# Designing a nanobody against dynein light chain

A lysine stands out from a helix of dynein light chain from Plagiorchiida, offering a positive charge beside a short strand of mostly nonpolar residues. This is the site our nanobody faces. All structures here are computed, and every effect on binding comes from a calculated assessment of the interface, not from an experiment.

Target: MPAPVLQKTDMSQDLTKEATKRIQELMDQLKDPQRVGLQLKQEFDKVHGRAWHCVVGRDFHSFISYEKGTFLDVACGDYNFILFKSGSA

Starting nanobody: QVQLQESGGGLVQAGGSLRVSCAASGRISSDSAVAWFRQAPGKEREFLAAMLGDDLAYYGDSVRGRFTISRDYAKNSVDLQLDGLRPEDTAVYYCAAASNWENFEEPEGYAYWGQGTQVTVSS

Numbering is sequential along each chain, without an antibody scheme. Substitutions are always in the nanobody, and each variant is compared with the baseline, the best design so far.

1. What does Asp31Asn do in CDR1? Asp31 forms a salt bridge with that lysine, target Lys17, and hydrogen-bonds to target Gln13, while sitting near the like-charged target Asp14. Prediction: the substitution impairs binding. Asparagine only grazes Gln13 and Lys17. Its shape is similar, so the missing charge is the likely cause.

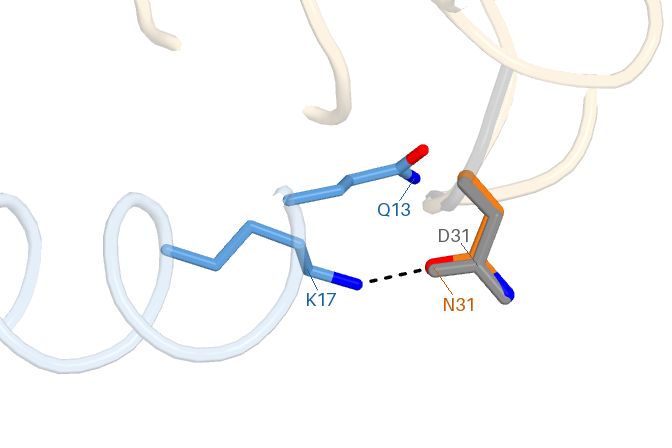
Asp31Asn beside Gln13 and Lys17, with the old side chain gray, the new one orange and target residues blue. The close-ups each come from a single predicted structure, whose polar contacts are dashed; the description keeps to bonds found in a majority of the models.

2. How does Leu56Trp fare in CDR2? Leu56 nestles against target Pro4, Leu6 and Thr20. Prediction: the variant is far less likely to bind, by the model. No reliable complex emerges. Tryptophan is probably too bulky for this space between strand and helix.

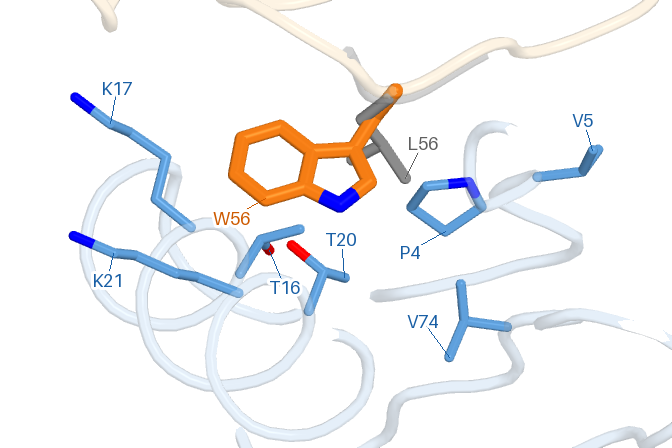
Leu56Trp laid onto the earlier pose, with target residues including Pro4, Lys17, Thr20 and Val74.

3. What follows from Tyr58Val? This CDR2 tyrosine rests against target Leu6. Prediction: the effect is about neutral, and the baseline stays. Valine keeps the Leu6 contact, though Asp31 loses a hydrogen bond to target Gln13. An aromatic ring appears not to be essential here.

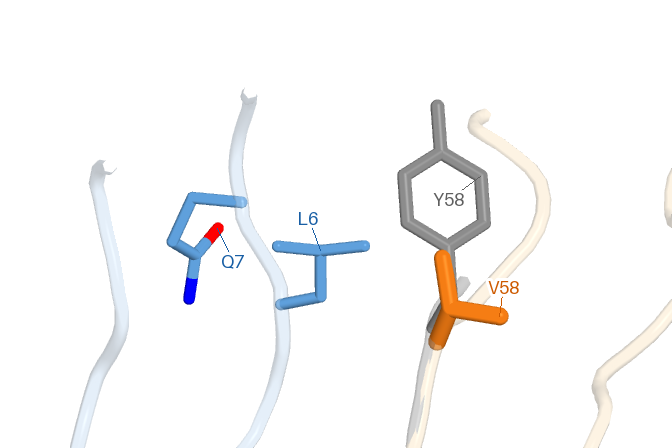
Tyr58Val with target Leu6 and Gln7.

4. What about Asp31His? It replaces the aspartate that engages target Gln13 and Lys17. Prediction: the variant underperforms badly in silico. The model cannot place it with confidence. Histidine is larger and lacks the negative charge, which probably makes it a poor partner for lysine.

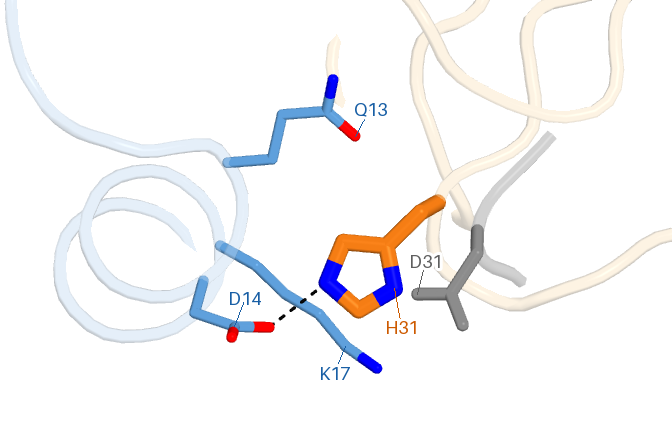
Asp31His with target Gln13, Asp14 and Lys17.

5. How does Tyr58Met compare? A flexible chain replaces the ring lying against target Leu6. Prediction: the substitution is strongly deleterious. Its binding mode is uncertain, leaving no contacts to interpret. Since valine is tolerated, nonpolar character alone seems insufficient.

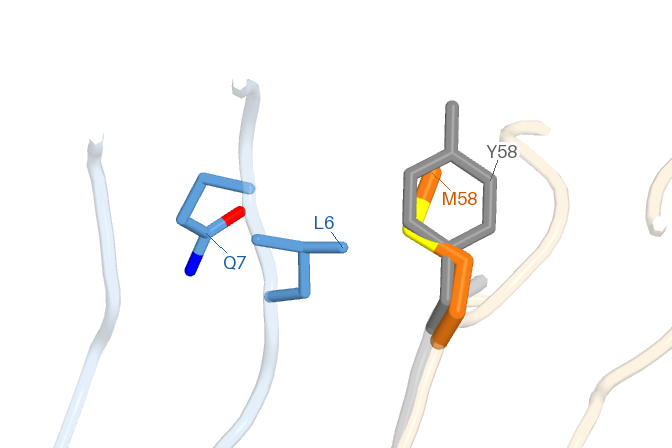
Tyr58Met with target Leu6 and Gln7.

6. What does Ala57Ile change in CDR2? The backbone of Ala57 hydrogen-bonds to the backbone of target Pro4 and Leu6. Prediction: binding improves, and this variant becomes the baseline. Isoleucine preserves that pairing and adds contact with target Ala3 and Val5. It probably covers nonpolar surface beyond alanine's reach, and its branched side chain suits a strand.

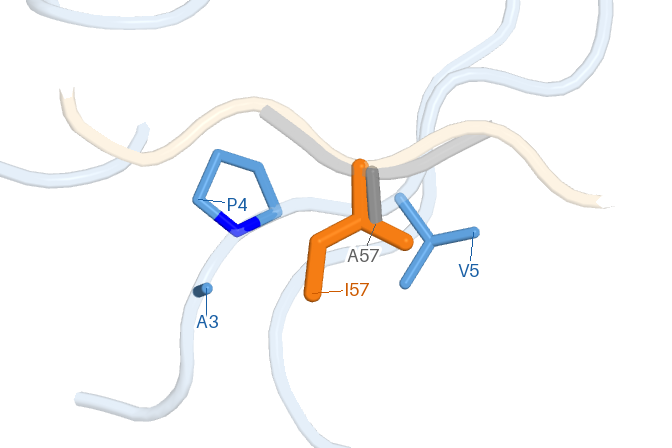
Ala57Ile with target Ala3, Pro4 and Val5.

7. Does Asp55Met make a difference? Asp55, in CDR2, only brushes target Ala3, Pro4 and Gln24. Prediction: binding is essentially unchanged, so Asp55 stays. Methionine reaches target Lys21, while the nanobody's framework Arg64 loses its hydrogen bond to target Gln7. The gain and loss may cancel.

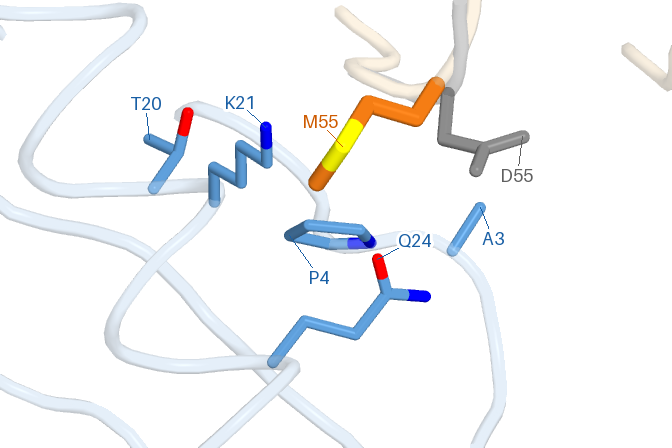
Asp55Met with target Ala3, Pro4, Thr20, Lys21 and Gln24.

8. How do Ile57Pro, Glu105Pro and Glu106Leu fare together? Ile57 pairs with the target backbone and touches Ala3 and Val5, while neither CDR3 glutamate makes lasting contact. Prediction: the combined effect is strongly negative. No dependable pose is found. Proline lacks a backbone NH and could break the pairing at position 57, but the substitutions cannot be judged separately.

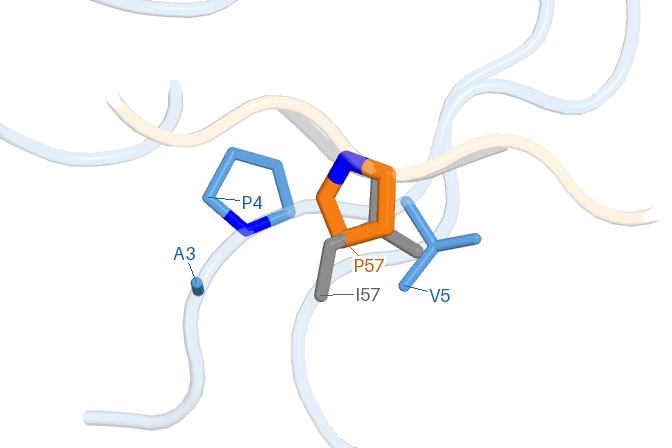
Ile57Pro with target Ala3, Pro4 and Val5.

9. What happens with Trp101Asn in CDR3? Trp101 lies across target Gln13, Thr16 and Lys17, and its backbone hydrogen-bonds to Gln13. Prediction: binding is severely impaired. The model settles on no clear arrangement. A small amide probably cannot replace the broad ring covering this face of the helix.

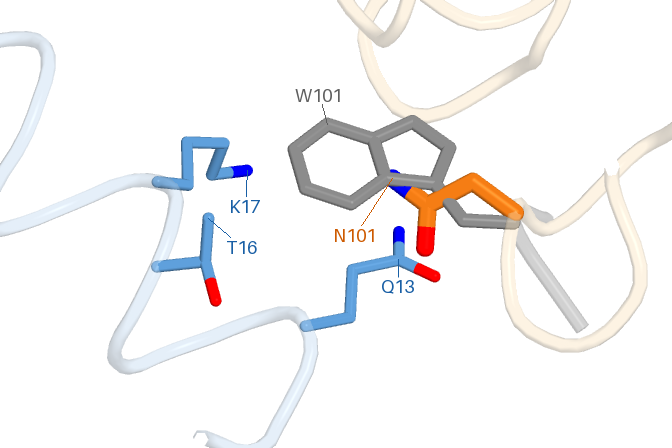
Trp101Asn laid onto the earlier pose, with target Gln13, Thr16 and Lys17.

10. And Asp55Asn? The aspartate has only glancing contact with target Ala3, Pro4 and Gln24. Prediction: the variant outperforms the baseline in silico and replaces it. Asparagine hydrogen-bonds to Gln24. Methionine also removes the charge without benefit, so the gain likely comes from a short amide that can both donate and accept hydrogen bonds.

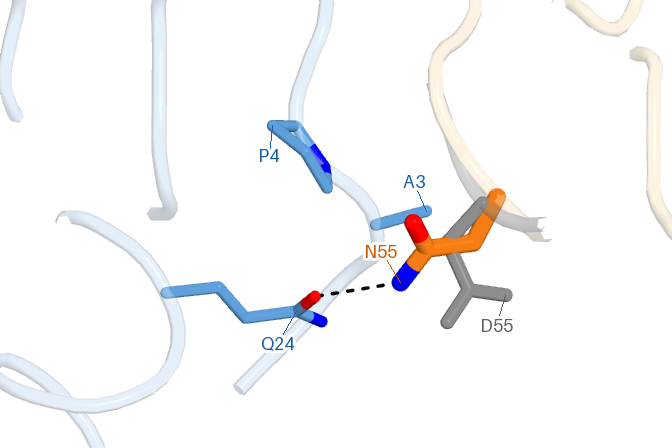
Asp55Asn with target Ala3, Pro4 and Gln24.

11. Where does Tyr58Leu land? Again the substitution replaces the tyrosine against target Leu6. Prediction: the variant is much less likely to bind, by the model. Yet leucine still touches Leu6, and Asp31 gains a hydrogen bond to target Gln13. The contacts do not explain the result. Tyrosine and valine both favor strands, so backbone preference might matter.

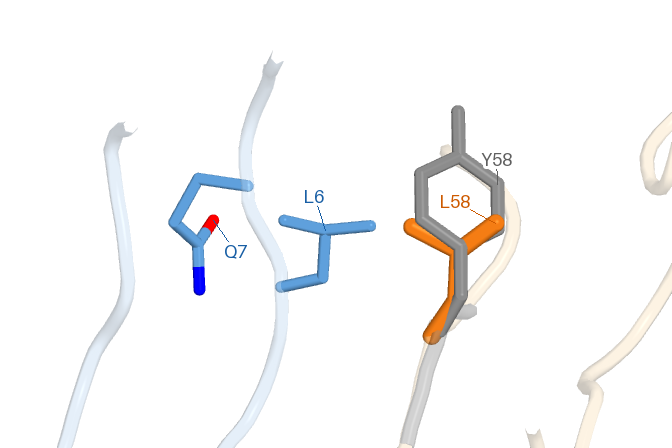
Tyr58Leu with target Leu6 and Gln7.

12. What is the effect of Ser30Gln in CDR1? In the current baseline, Ser30 hydrogen-bonds to target Lys17. Prediction: the substitution is deleterious. Glutamine just skims the lysine, suggesting that the longer chain puts its polar tip out of position.

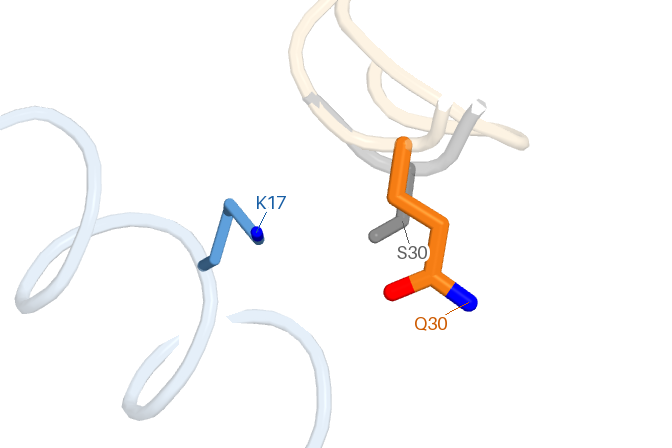
Ser30Gln with target Lys17.

13. How does Tyr59Trp perform? Tyr59, in CDR2, leans on target Val5. Prediction: the effect is strongly negative. Tryptophan scarcely meets Val5, although the nanobody's Leu56 now touches it. The larger ring may fit poorly and shift the neighboring residues.

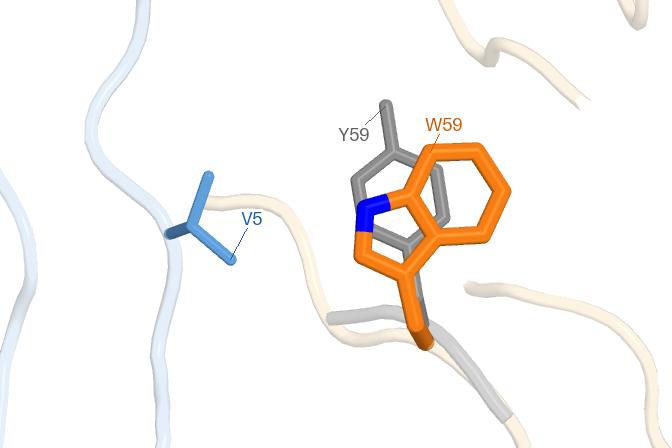
Tyr59Trp with target Val5.

14. What does Asp31Gln bring? Asp31 supplies the salt bridge to target Lys17 and a backbone hydrogen bond to target Gln13. Prediction: binding is impaired. Glutamine holds no stable contact, and neighboring Ser30 lets go of Lys17. All three replacements at position 31 lack the negative charge, which supports a role for the salt bridge.

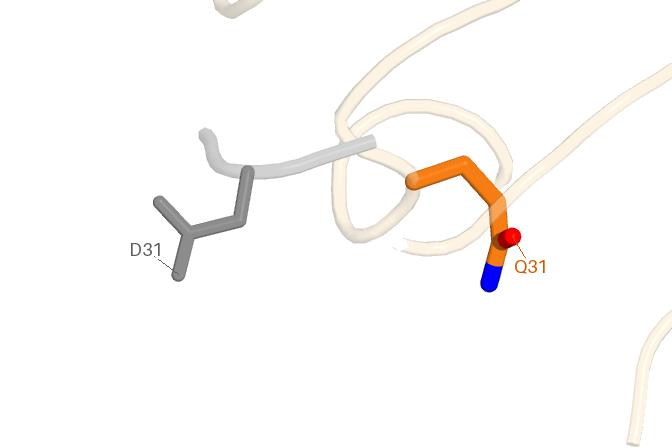
Asp31Gln with the old binder laid onto the new pose, and no target residue close enough to draw.

15. Does Ala111Asp matter? This CDR3 alanine has no consistent contact with the target. Prediction: the substitution is roughly neutral and is not kept. Aspartate also stays clear of the target, which probably explains the result, although Asp31 gains a hydrogen bond to target Gln13.

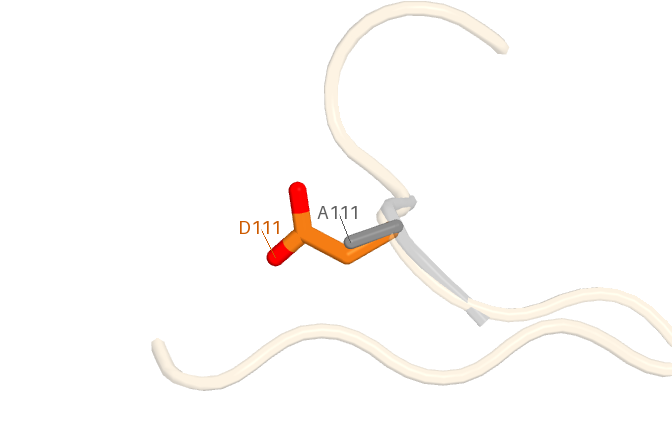
Ala111Asp, with no target residue close enough to draw.

16. What comes of Leu52Tyr? Leu52, in CDR2, lightly touches target Leu6. Prediction: the variant falls far behind the baseline in silico. The model offers no trustworthy complex. Tyrosine may crowd the interface or distort CDR2, so light contact need not mean spare room.

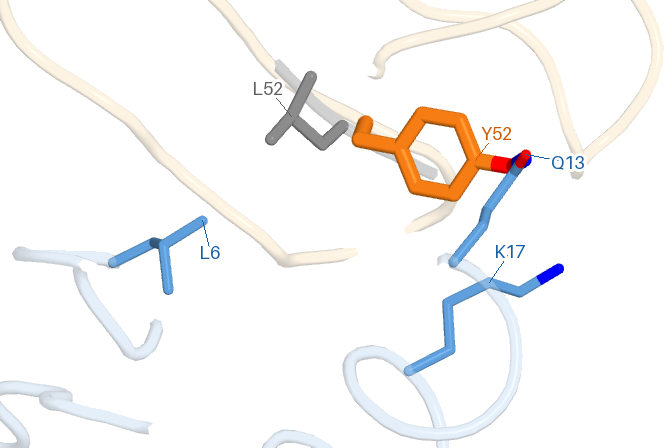
Leu52Tyr with target Leu6, Gln13 and Lys17.

17. What does the charge reversal Glu105Lys do? Glu105, in CDR3, makes no persistent target contact. Prediction: the substitution is beneficial and joins the baseline. Lysine makes none either, so direct contacts do not explain the gain. A change in the shape or charge balance of this acidic loop is possible.

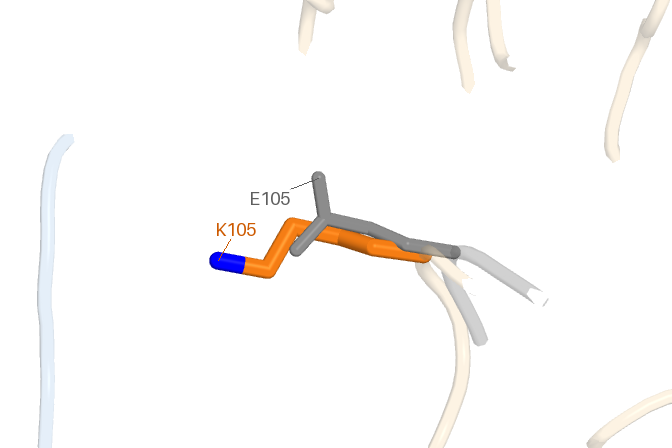
Glu105Lys, with no target residue close enough to draw.

18. How does Trp101Ser fare? The tryptophan covers target Gln13, Thr16 and Lys17 and hydrogen-bonds to Gln13. Prediction: the effect is strongly negative. Serine still hydrogen-bonds to Gln13, but the packing disappears, as does Asp31's backbone bond to that residue. Together with the asparagine variant, this suggests that the ring's broad surface is what counts.

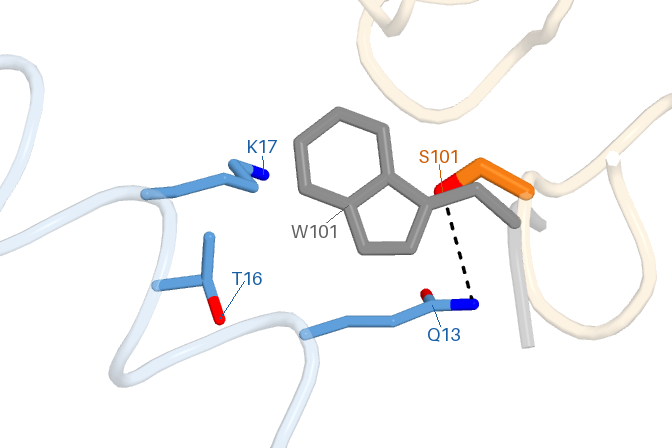
Trp101Ser with target Gln13, Thr16 and Lys17.

19. What do Ile57Leu, Asn103Gly and Glu106Ser do together? Ile57 touches target Ala3 and Val5 and pairs with the backbone of Pro4 and Leu6, while the two CDR3 residues have no regular target partners. Prediction: the variant is more likely to bind, by the model, and all three substitutions are kept. Leucine retains isoleucine's contacts, Gly103 and Ser106 make no lasting ones, and framework Arg64 gains a hydrogen bond to target Gln7. The complex may settle slightly differently, but no single substitution can be credited.

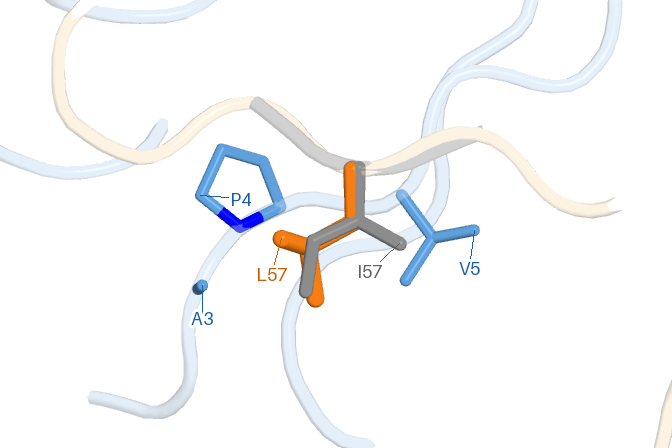
Ile57Leu with target Ala3, Pro4 and Val5.

That variant is the best design overall. It carries Asp55Asn, Ala57Leu, Asn103Gly, Glu105Lys and Glu106Ser, has a confidently modelled interface, and far outperforms the starting nanobody in silico.

Final nanobody: QVQLQESGGGLVQAGGSLRVSCAASGRISSDSAVAWFRQAPGKEREFLAAMLGDNLLYYGDSVRGRFTISRDYAKNSVDLQLDGLRPEDTAVYYCAAASNWEGFKSPEGYAYWGQGTQVTVSS

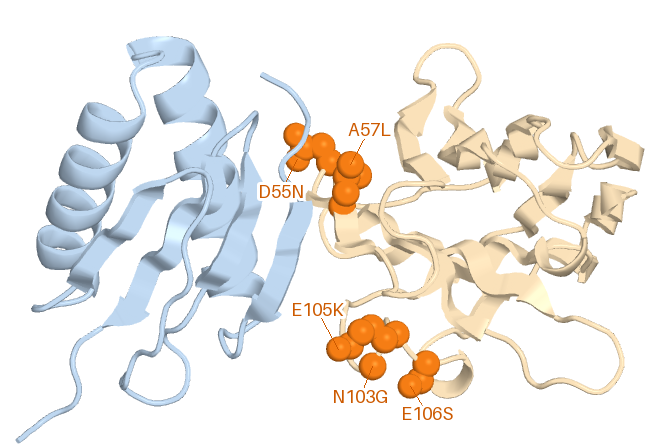
The final complex, target pale blue and nanobody pale orange, with side chains that differ from the start as orange spheres.

So what does this target want? Along its strand, the predictions favor backbone pairing through nanobody position 57, with isoleucine or leucine covering target Ala3 and Val5. Around it, they favor Leu56 against target Pro4, Leu6 and Thr20, Tyr58 against Leu6 and Tyr59 against Val5, with Arg64 reaching target Gln7. Valine is tolerated at position 58.

On the helix, they favor a negative Asp31 and a short, polar Ser30 facing target Lys17, the broad ring of Trp101 over Gln13, Thr16 and Lys17, and the amide of Asn55 beside Gln24. Lys105 is also favored, for reasons the contacts leave open.

The predictions argue against larger aromatics at positions 52, 56 and 59, methionine or leucine at 58, glutamine at 30, losing the charge at 31, and small polar residues at 101. Proline at 57 is suspect on chemical grounds, though it appears only alongside other substitutions.